Editing a nanobody against acylphosphatase

The target is acylphosphatase from Alphaproteobacteria.

Target sequence: MPETAIHVYIEGRVQGVWFRGWTQKQAVKLGLSGWVRNLSDGRVEAVFAGEPAKVDTMLSLCRKGPPLARVDNITTSETDAPAGAGFETRPTT

Starting nanobody, numbered sequentially rather than by an antibody scheme: QVQLQESGGGLVQPGGSLRLSCAASGRISSNNYMSWFRQAPGKEREFVAVATSSGGDTFYADSVQGRFTVSRDDAKNTVYLQMNSLKPEDTAVYYCAILDVRGRPSDKFYWGQGTQVTVSA

Here is the predicted structure of the unmutated complex.
């Protein structure tokens, strides 16, 4: 069963609106590994790794985000799966 | 234009309860999200709870799930936060926030001035 890892940058009203916590909840429900964090420039950055269909679902969910978010743009690229299991929230950088 | 005023904060012992209220003055569309955030000293403002206008759906941060209940009275343009089983970790300034959904990019996000909640022995 092939796995994929996708790196994303998410732009918009995406910080201070529960994006990181919501992302972790959704990723865990989908069985994805990876991480999410805020960037000091106002973006959210994440890596989603797992079954390709589940990663696609996660990306579709991110286009809307949690209820209070406004997602203006998502930039994606392929990446290597991060070490470790589960899905974590990382410190702002 | 739209102004939010929180009330109901105060000092309470661990295990106690408080009920916060936030009344909106001014016009808000029927499609809106009423929510609560909090900010503890030295920390970023964090999400607590949100109630949608449609269907009555509610969402909570994990740290408050099962202890806090958000509700709204649309006739009074008011959102409430019932906080039970309070812990010292809940000490923060609590902010009311309303997202007035008018269609992107015209959505408007309004914030209250905050009310202090202190949980201490």
């Amino acid at each position: 069963m092939p796995e994929t890892a996708i790196h994303v940058y998410i732009e918009g009203r995406v910080q201070g609106v529960w994006f990181r916590g919501w992302t972790q909840k959704q990723a865990v429900k989908l069985g994805l590994s990876g991480w999410v964090r805020n960037l000091s420039d106002g973006r959210v950055e994440a890596v989603f790794a797992g079954e390709p269909a589940k990663v696609d679902t996660m990306l579709s969910l991110c286009r809307k985000g949690p209820p209070l978010a406004r997602v203006d743009n998502i930039t994606t690229s392929e990446t290597d799966a991060p070490a470790g299991a589960g899905f974590e929230t990382r410190p702002t950088t | 234009q739209v102004q939010l005023q929180e009330s109901g904060g105060g000092l309470v012992q661990p295990g106690g309860s408080l009920r916060l209220s936030c009344a909106a003055s001014g016009r808000i569309s029927s499609n809106n999200y009423m929510s609560w955030f909090r900010q503890a000293p030295g920390k970023e403002r964090e999400f607590v709870a949100v109630a949608t206008s449609s269907g009555g759906d509610t969402f909570y941060a994990d740290s408050v799930q099962g202890r806090f209940t958000v509700s709204r009275d649309d006739a009074k343009n008011t959102v409430y936060l019932q906080m039970n089983s309070l812990k010292p970790e809940d000490t923060a300034v609590y902010y009311c926030a309303i997202l007035d959904v008018r269609g992107r990019p015209s959505d408007k996000f309004y914030w209250g001035q905050g009310t202090q909640v202190t949980v201490s022995a």

Nothing here is measured: every structure is computed, and every effect on binding is a prediction drawn from the modelled interface.

Candidate 1. The edit is F to G at position 59, in the binder's CDR2. This variant is predicted to lose affinity. F59 rests against P67 in a target loop, and with glycine the complex has no reliable pose. Aromatic rings pair well with proline, whereas glycine offers no side chain and loosens the backbone, so lost packing is a likely cause. The starting sequence remains the working design.

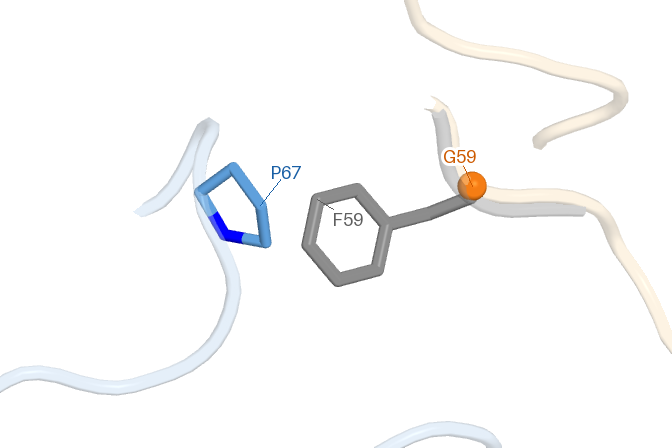
F to G at position 59 near target P67, overlaid on the earlier pose, with the old side chain in gray, the new residue in orange and the target's residues in blue. Only one of the repeated predictions is pictured each time, with dashes for its possible hydrogen bonds; the text follows the consensus of the predictions, so the two can differ.

Candidate 2. The edit is T to E at position 52, also in CDR2. Swapped into the working design, it is expected to impair binding. T52 has no consistent contact with the target, yet the longer, negatively charged glutamate leaves the binder's placement uncertain. The contacts do not explain this, and the edit is dropped.

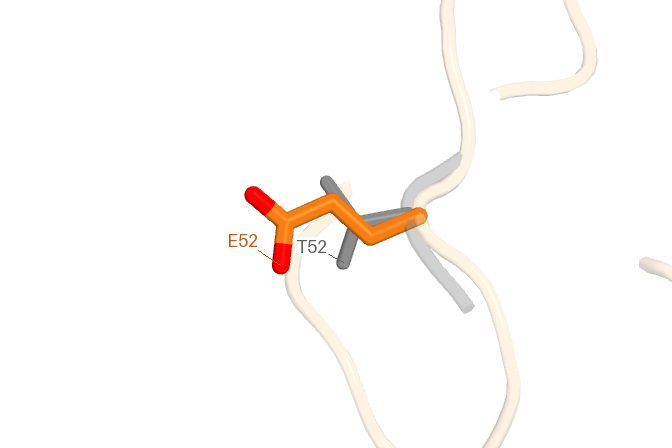
T to E at position 52, overlaid on the earlier pose, with no target residue near enough to draw.

Candidate 3. The edit is Y to D at position 33, in CDR1. Against the working design, this variant loses on predicted affinity. Y33 lies against the target's P67 and L68, while the aspartate version finds no dependable binding arrangement. A short, charged side chain probably suits this nonpolar patch poorly, since it would shed water without gaining a partner for its charge. Y33 stays.

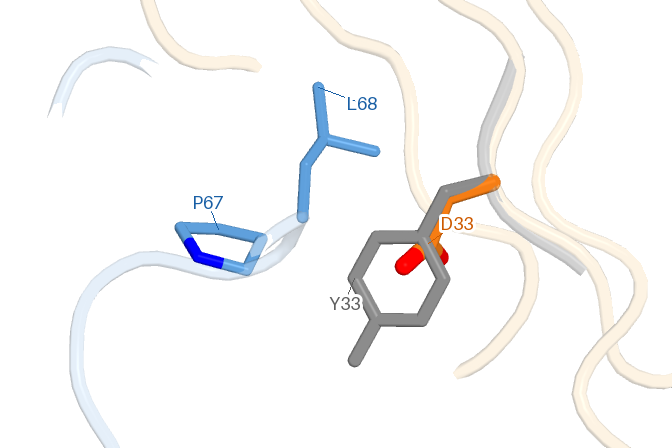
Y to D at position 33 beside target P67 and L68, overlaid on the earlier pose.

Candidate 4. The edits are R to Q at position 104 and F to Y at position 109, both in CDR3. The double variant is predicted to lose affinity. In the working design, R104 leans on the target's R70, and F109 touches its R13 and L68; after the edits, the pose is uncertain. Glutamine shortens one side chain and removes its charge, while tyrosine adds a polar hydroxyl to the other. Either could be responsible, and neither is kept.

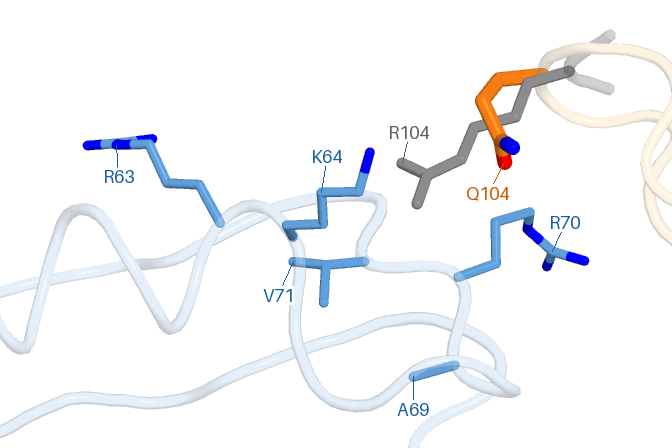
R to Q at position 104, overlaid on the earlier pose, with target R63, K64, A69, R70 and V71.

Candidate 5. The edit is K to Y at position 108, in CDR3. Placed in the working design, it weakens predicted binding. K108 makes no lasting contact with the target, and the tyrosine variant cannot be placed with confidence. Trading a flexible charge for a ring might change how CDR3 sits, but the contacts offer no explanation. K108 is retained.

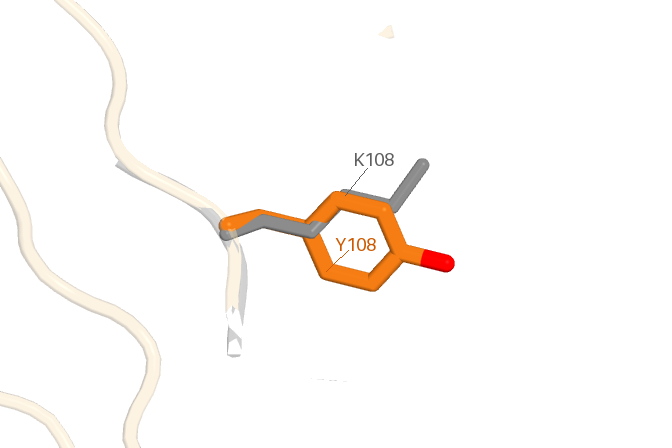
K to Y at position 108, overlaid on the earlier pose, with no target residue close enough to show.

Candidate 6. The edit is L to V at position 99, in CDR3. Compared with the working design, the variant loses on computed affinity. L99 reaches the target's R13 and L68, whereas the valine version has no settled pose. Valine is also nonpolar, but it is shorter and branches next to the backbone, so it may fall short of that surface. The working design is unchanged.

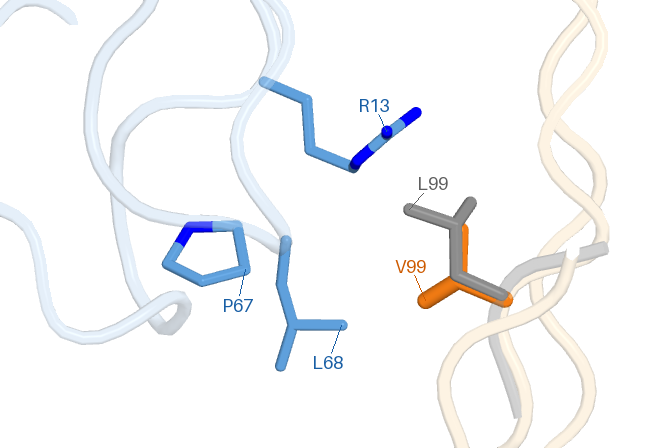
L to V at position 99, overlaid on the earlier pose, with target R13, P67 and L68.

Candidate 7. The edit is Y to H at position 33. This variant is predicted to gain affinity. Where tyrosine touches the target's P67 and L68, histidine touches only P67, and the binder's T52 now meets that proline too. The smaller ring plausibly keeps a flat face against P67 while letting CDR2 draw closer. A residue can thus give up a contact and still help the modelled interface as a whole. H33 enters the working design.

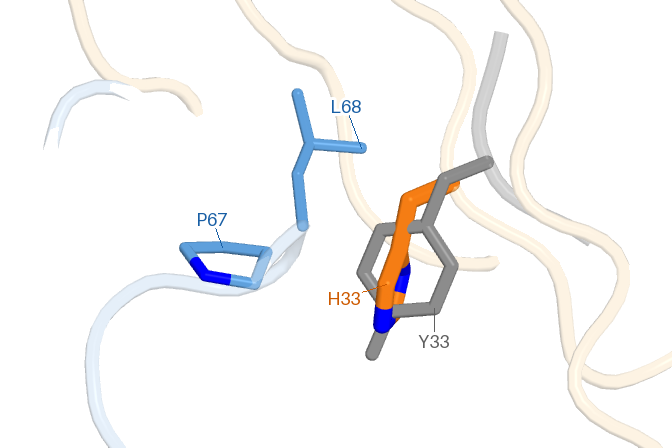
Y to H at position 33, with target P67 and L68.

Candidate 8. The edits are L to Y at position 99 and R to W at position 104. Swapped into the working design, they are expected to impair binding severely. Beforehand, L99 sits against target L68, and R104 forms a salt bridge with target D72 while lying against the like-charged R70. Afterwards, no pose is trustworthy. Tryptophan removes the possible repulsion but also the salt bridge, and tyrosine may crowd L68. The blame cannot be divided, and both edits are discarded.

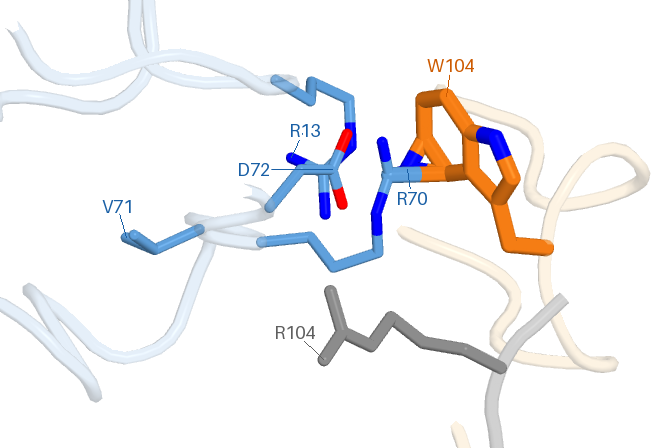
R to W at position 104, with target R13, R70, V71 and D72.

Candidate 9. The edits are H to Y at position 33 and L to P at position 99. Against the working design, this variant loses heavily on predicted affinity. H33 and L99 cover the target's P67 and L68 respectively, and without them the docking becomes uncertain. The first edit undoes the predicted gain of candidate 7. Proline may add to the damage by restricting the CDR3 backbone and shortening its reach, though its share is not isolated. H33 and L99 stay.

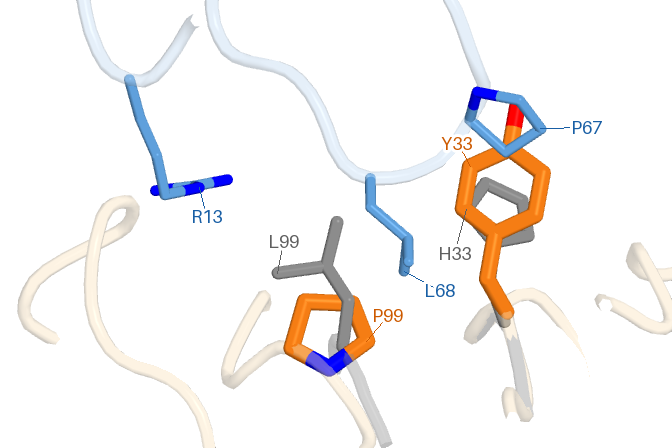
H to Y at position 33 and L to P at position 99, overlaid on the earlier pose, with target R13, P67 and L68.

Candidate 10. The edits are F to M at position 59 and F to L at position 109. The variant shows a large gain in predicted affinity. M59 keeps the contacts that F59 has in the working design, with target W18 and P67. L109 keeps target L68 and adds R13, and the binder's framework residue F37 picks up target V17. Replacing rigid rings with more adaptable nonpolar side chains may let the surfaces fit more closely. Neither edit can be credited alone, and both are carried forward.

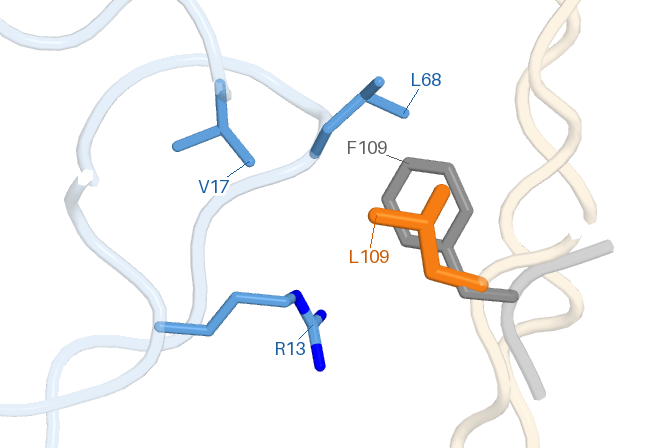
F to L at position 109, with target R13, V17 and L68.

Candidate 11. The edit is L to F at position 99. Introduced into the working design, it sharply impairs modelled binding. L99 touches target L68, and phenylalanine touches both L68 and R13, so the contacts alone do not account for the loss. One possibility is that a broad, stiff ring fits this spot less well than a slimmer chain. L99 is kept.

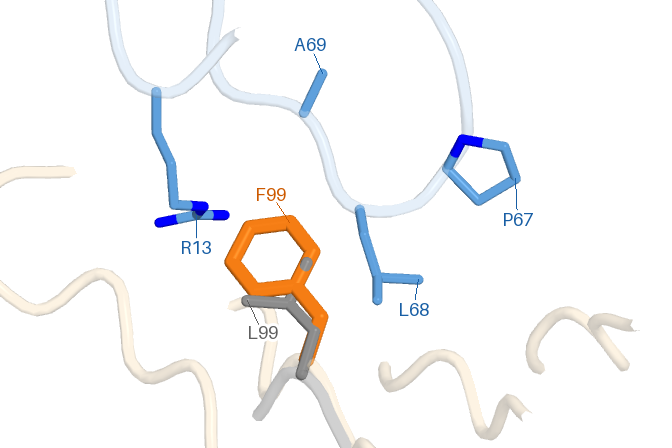
L to F at position 99, with target R13, P67, L68 and A69.

Candidate 12. The edit is D to Y at position 107, in CDR3. Set against the working design, this variant loses on expected affinity. D107 forms salt bridges with R13 and R70 on the target's strands, while tyrosine makes only a backbone hydrogen bond to R13. The binder's R104 also loses its contact with target R70 and its hydrogen bond to the backbone of target V71. The negative charge seems to anchor CDR3 on this positive patch, and D107 stays.

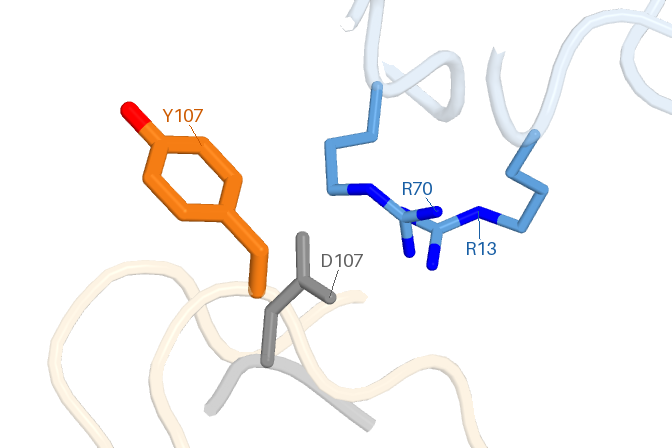
D to Y at position 107, with target R13 and R70.

Candidate 13. The edit is H to M at position 33. This variant is predicted to lose a great deal of affinity. H33 rests on target P67, but with methionine there is no convincing pose. Methionine is nonpolar enough to lie against proline, so shape may be the problem: a flexible chain lacks histidine's compact, flat face. The working design keeps H33.

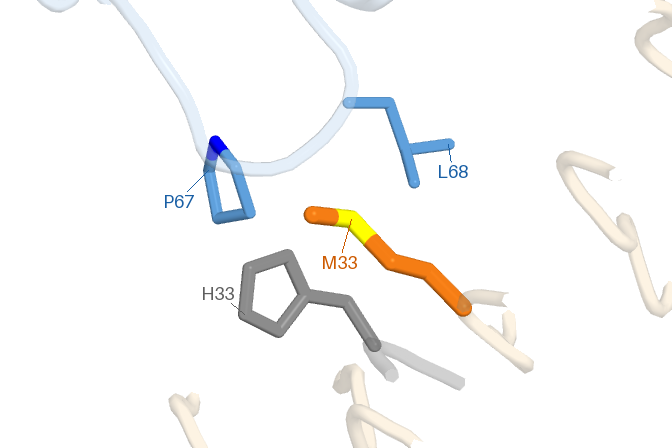
H to M at position 33, with target P67 and L68.

Candidate 14. The edit is L to R at position 99. Swapped into the working design, it boosts predicted binding. Like leucine, arginine lies against target L68, but it also hydrogen bonds to the backbone of target P67 and A69. Its long stem supplies packing, and its tip can donate to backbone carbonyls, which apparently outweighs the like charge of nearby target R13. CDR3 adjusts as well: D107 gains a backbone hydrogen bond to R13 and trades its salt bridge with R70 for packing, while R104 loses its bond to target V71. R99 is carried forward.

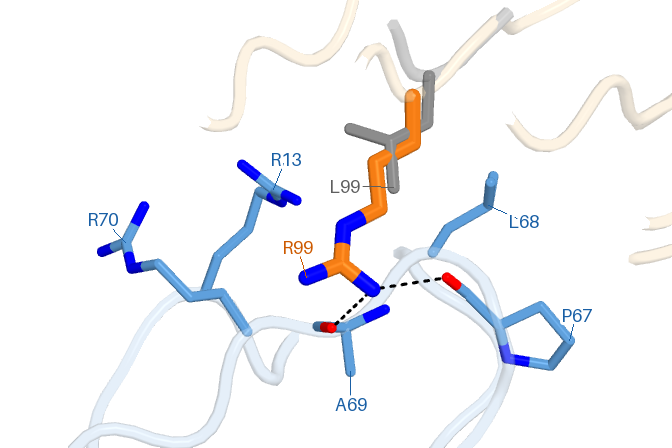
L to R at position 99, with target R13, P67, L68, A69 and R70.

Candidate 15. The edit is L to Y at position 109. Against the working design, the variant loses badly on computed affinity. L109 nestles against the target's R13 and L68, and tyrosine leaves the complex without a dependable pose. The larger ring and its hydroxyl probably fit poorly here. That reading agrees with candidates 4 and 10, although each of those includes a second edit. L109 stays.

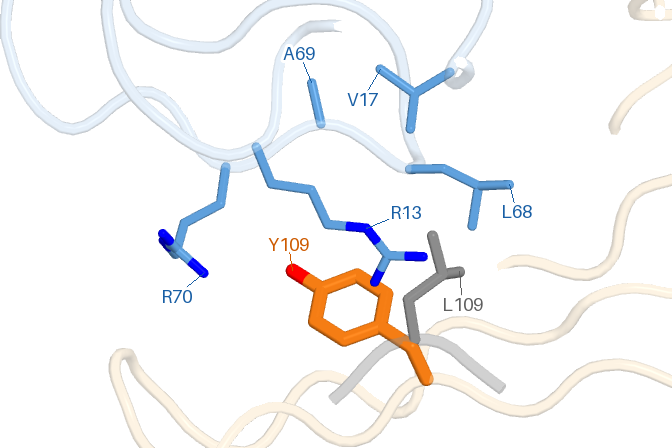
L to Y at position 109, with target R13, V17, L68, A69 and R70.

Candidate 16. The edit is R to Q at position 99. This variant suffers a large loss of predicted affinity. R99 packs against target L68 and bonds to the backbone on either side of it, whereas the glutamine version cannot be placed reliably. Glutamine avoids the like charge with target R13 and can donate hydrogen bonds, but it may be too short to make arginine's bonds and too polar to pack as leucine does. R99 remains.

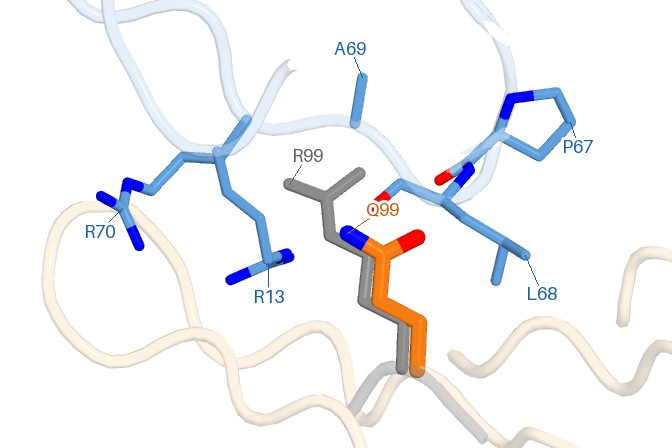
R to Q at position 99, with target R13, P67, L68, A69 and R70.

Candidate 17. The edit is H to W at position 33. In the working design, it is expected to weaken binding greatly. Tryptophan touches target P67 just as histidine does, but the binder's T52 loses its contact with that proline. This mirrors candidate 7 and suggests that a large ring at position 33 holds CDR2 away from the target. H33 is retained.

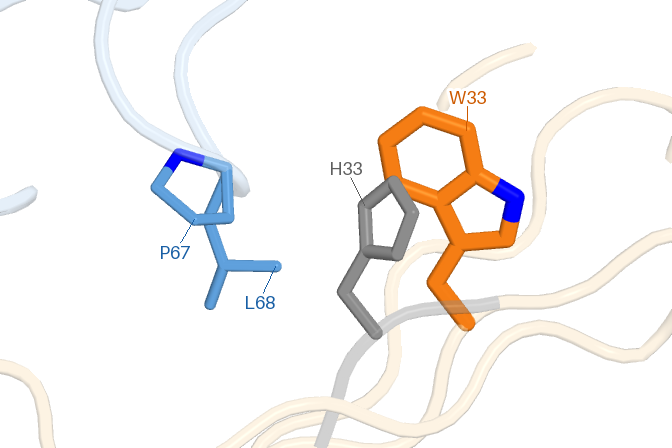
H to W at position 33, with target P67 and L68.

Candidate 18. The edits are I to L at position 28, in CDR1, and T to E at position 52. Against the working design, this variant roughly ties on predicted affinity. Neither residue at position 28 engages the target consistently, and E52 touches target P67 as T52 does, perhaps through its nonpolar stem. Glutamate at 52 lowers predicted affinity in candidate 2, so its effect seems to depend on the rest of the binder. Neither edit is adopted.

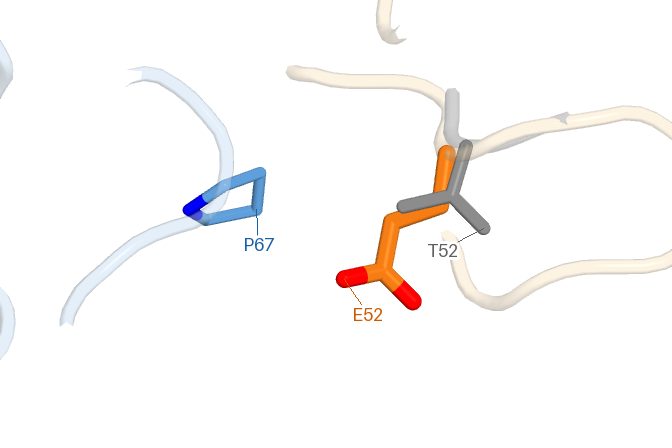
T to E at position 52, with target P67.

The best design overall is candidate 14, which differs from the start by H33, M59, R99 and L109. Its modelled interface is confident, and its predicted affinity is far above that of the starting nanobody.

Final sequence: QVQLQESGGGLVQPGGSLRLSCAASGRISSNNHMSWFRQAPGKEREFVAVATSSGGDTMYADSVQGRFTVSRDDAKNTVYLQMNSLKPEDTAVYYCAIRDVRGRPSDKLYWGQGTQVTVSA

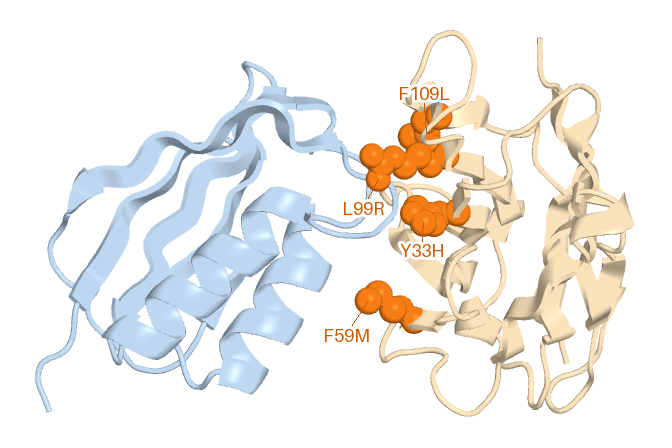
The whole final complex, with the target in pale blue, the binder in pale orange and the side chains that differ from the start as orange spheres.

The predictions favor a binder that closely surrounds the target's P67 and L68. The binder's H33, V50, T52 and M59 meet P67, while its S35, F37, R99 and L109 meet L68. Its F37, F47 and M59 extend that packing to the target's V17 and W18. Around this core, the target's positive residues pair with acidic binder residues: R13 with D107 and, on the helix, R20 with E44 and K25 with D62, though those framework pairings are untested by any edit.

The preferred side chains are a small ring at binder position 33, flexible nonpolar chains at 59 and 109 (favored as a pair), an acid at 107, and arginine at 99, where it can both pack and reach the target's backbone. The predictions argue against large rings at 33, 99 and 109, aspartate or methionine at 33, glycine at 59, valine or glutamine at 99, and tyrosine at 107 or 108. Throughout, they reward a close fit around the target's loop more than added bulk.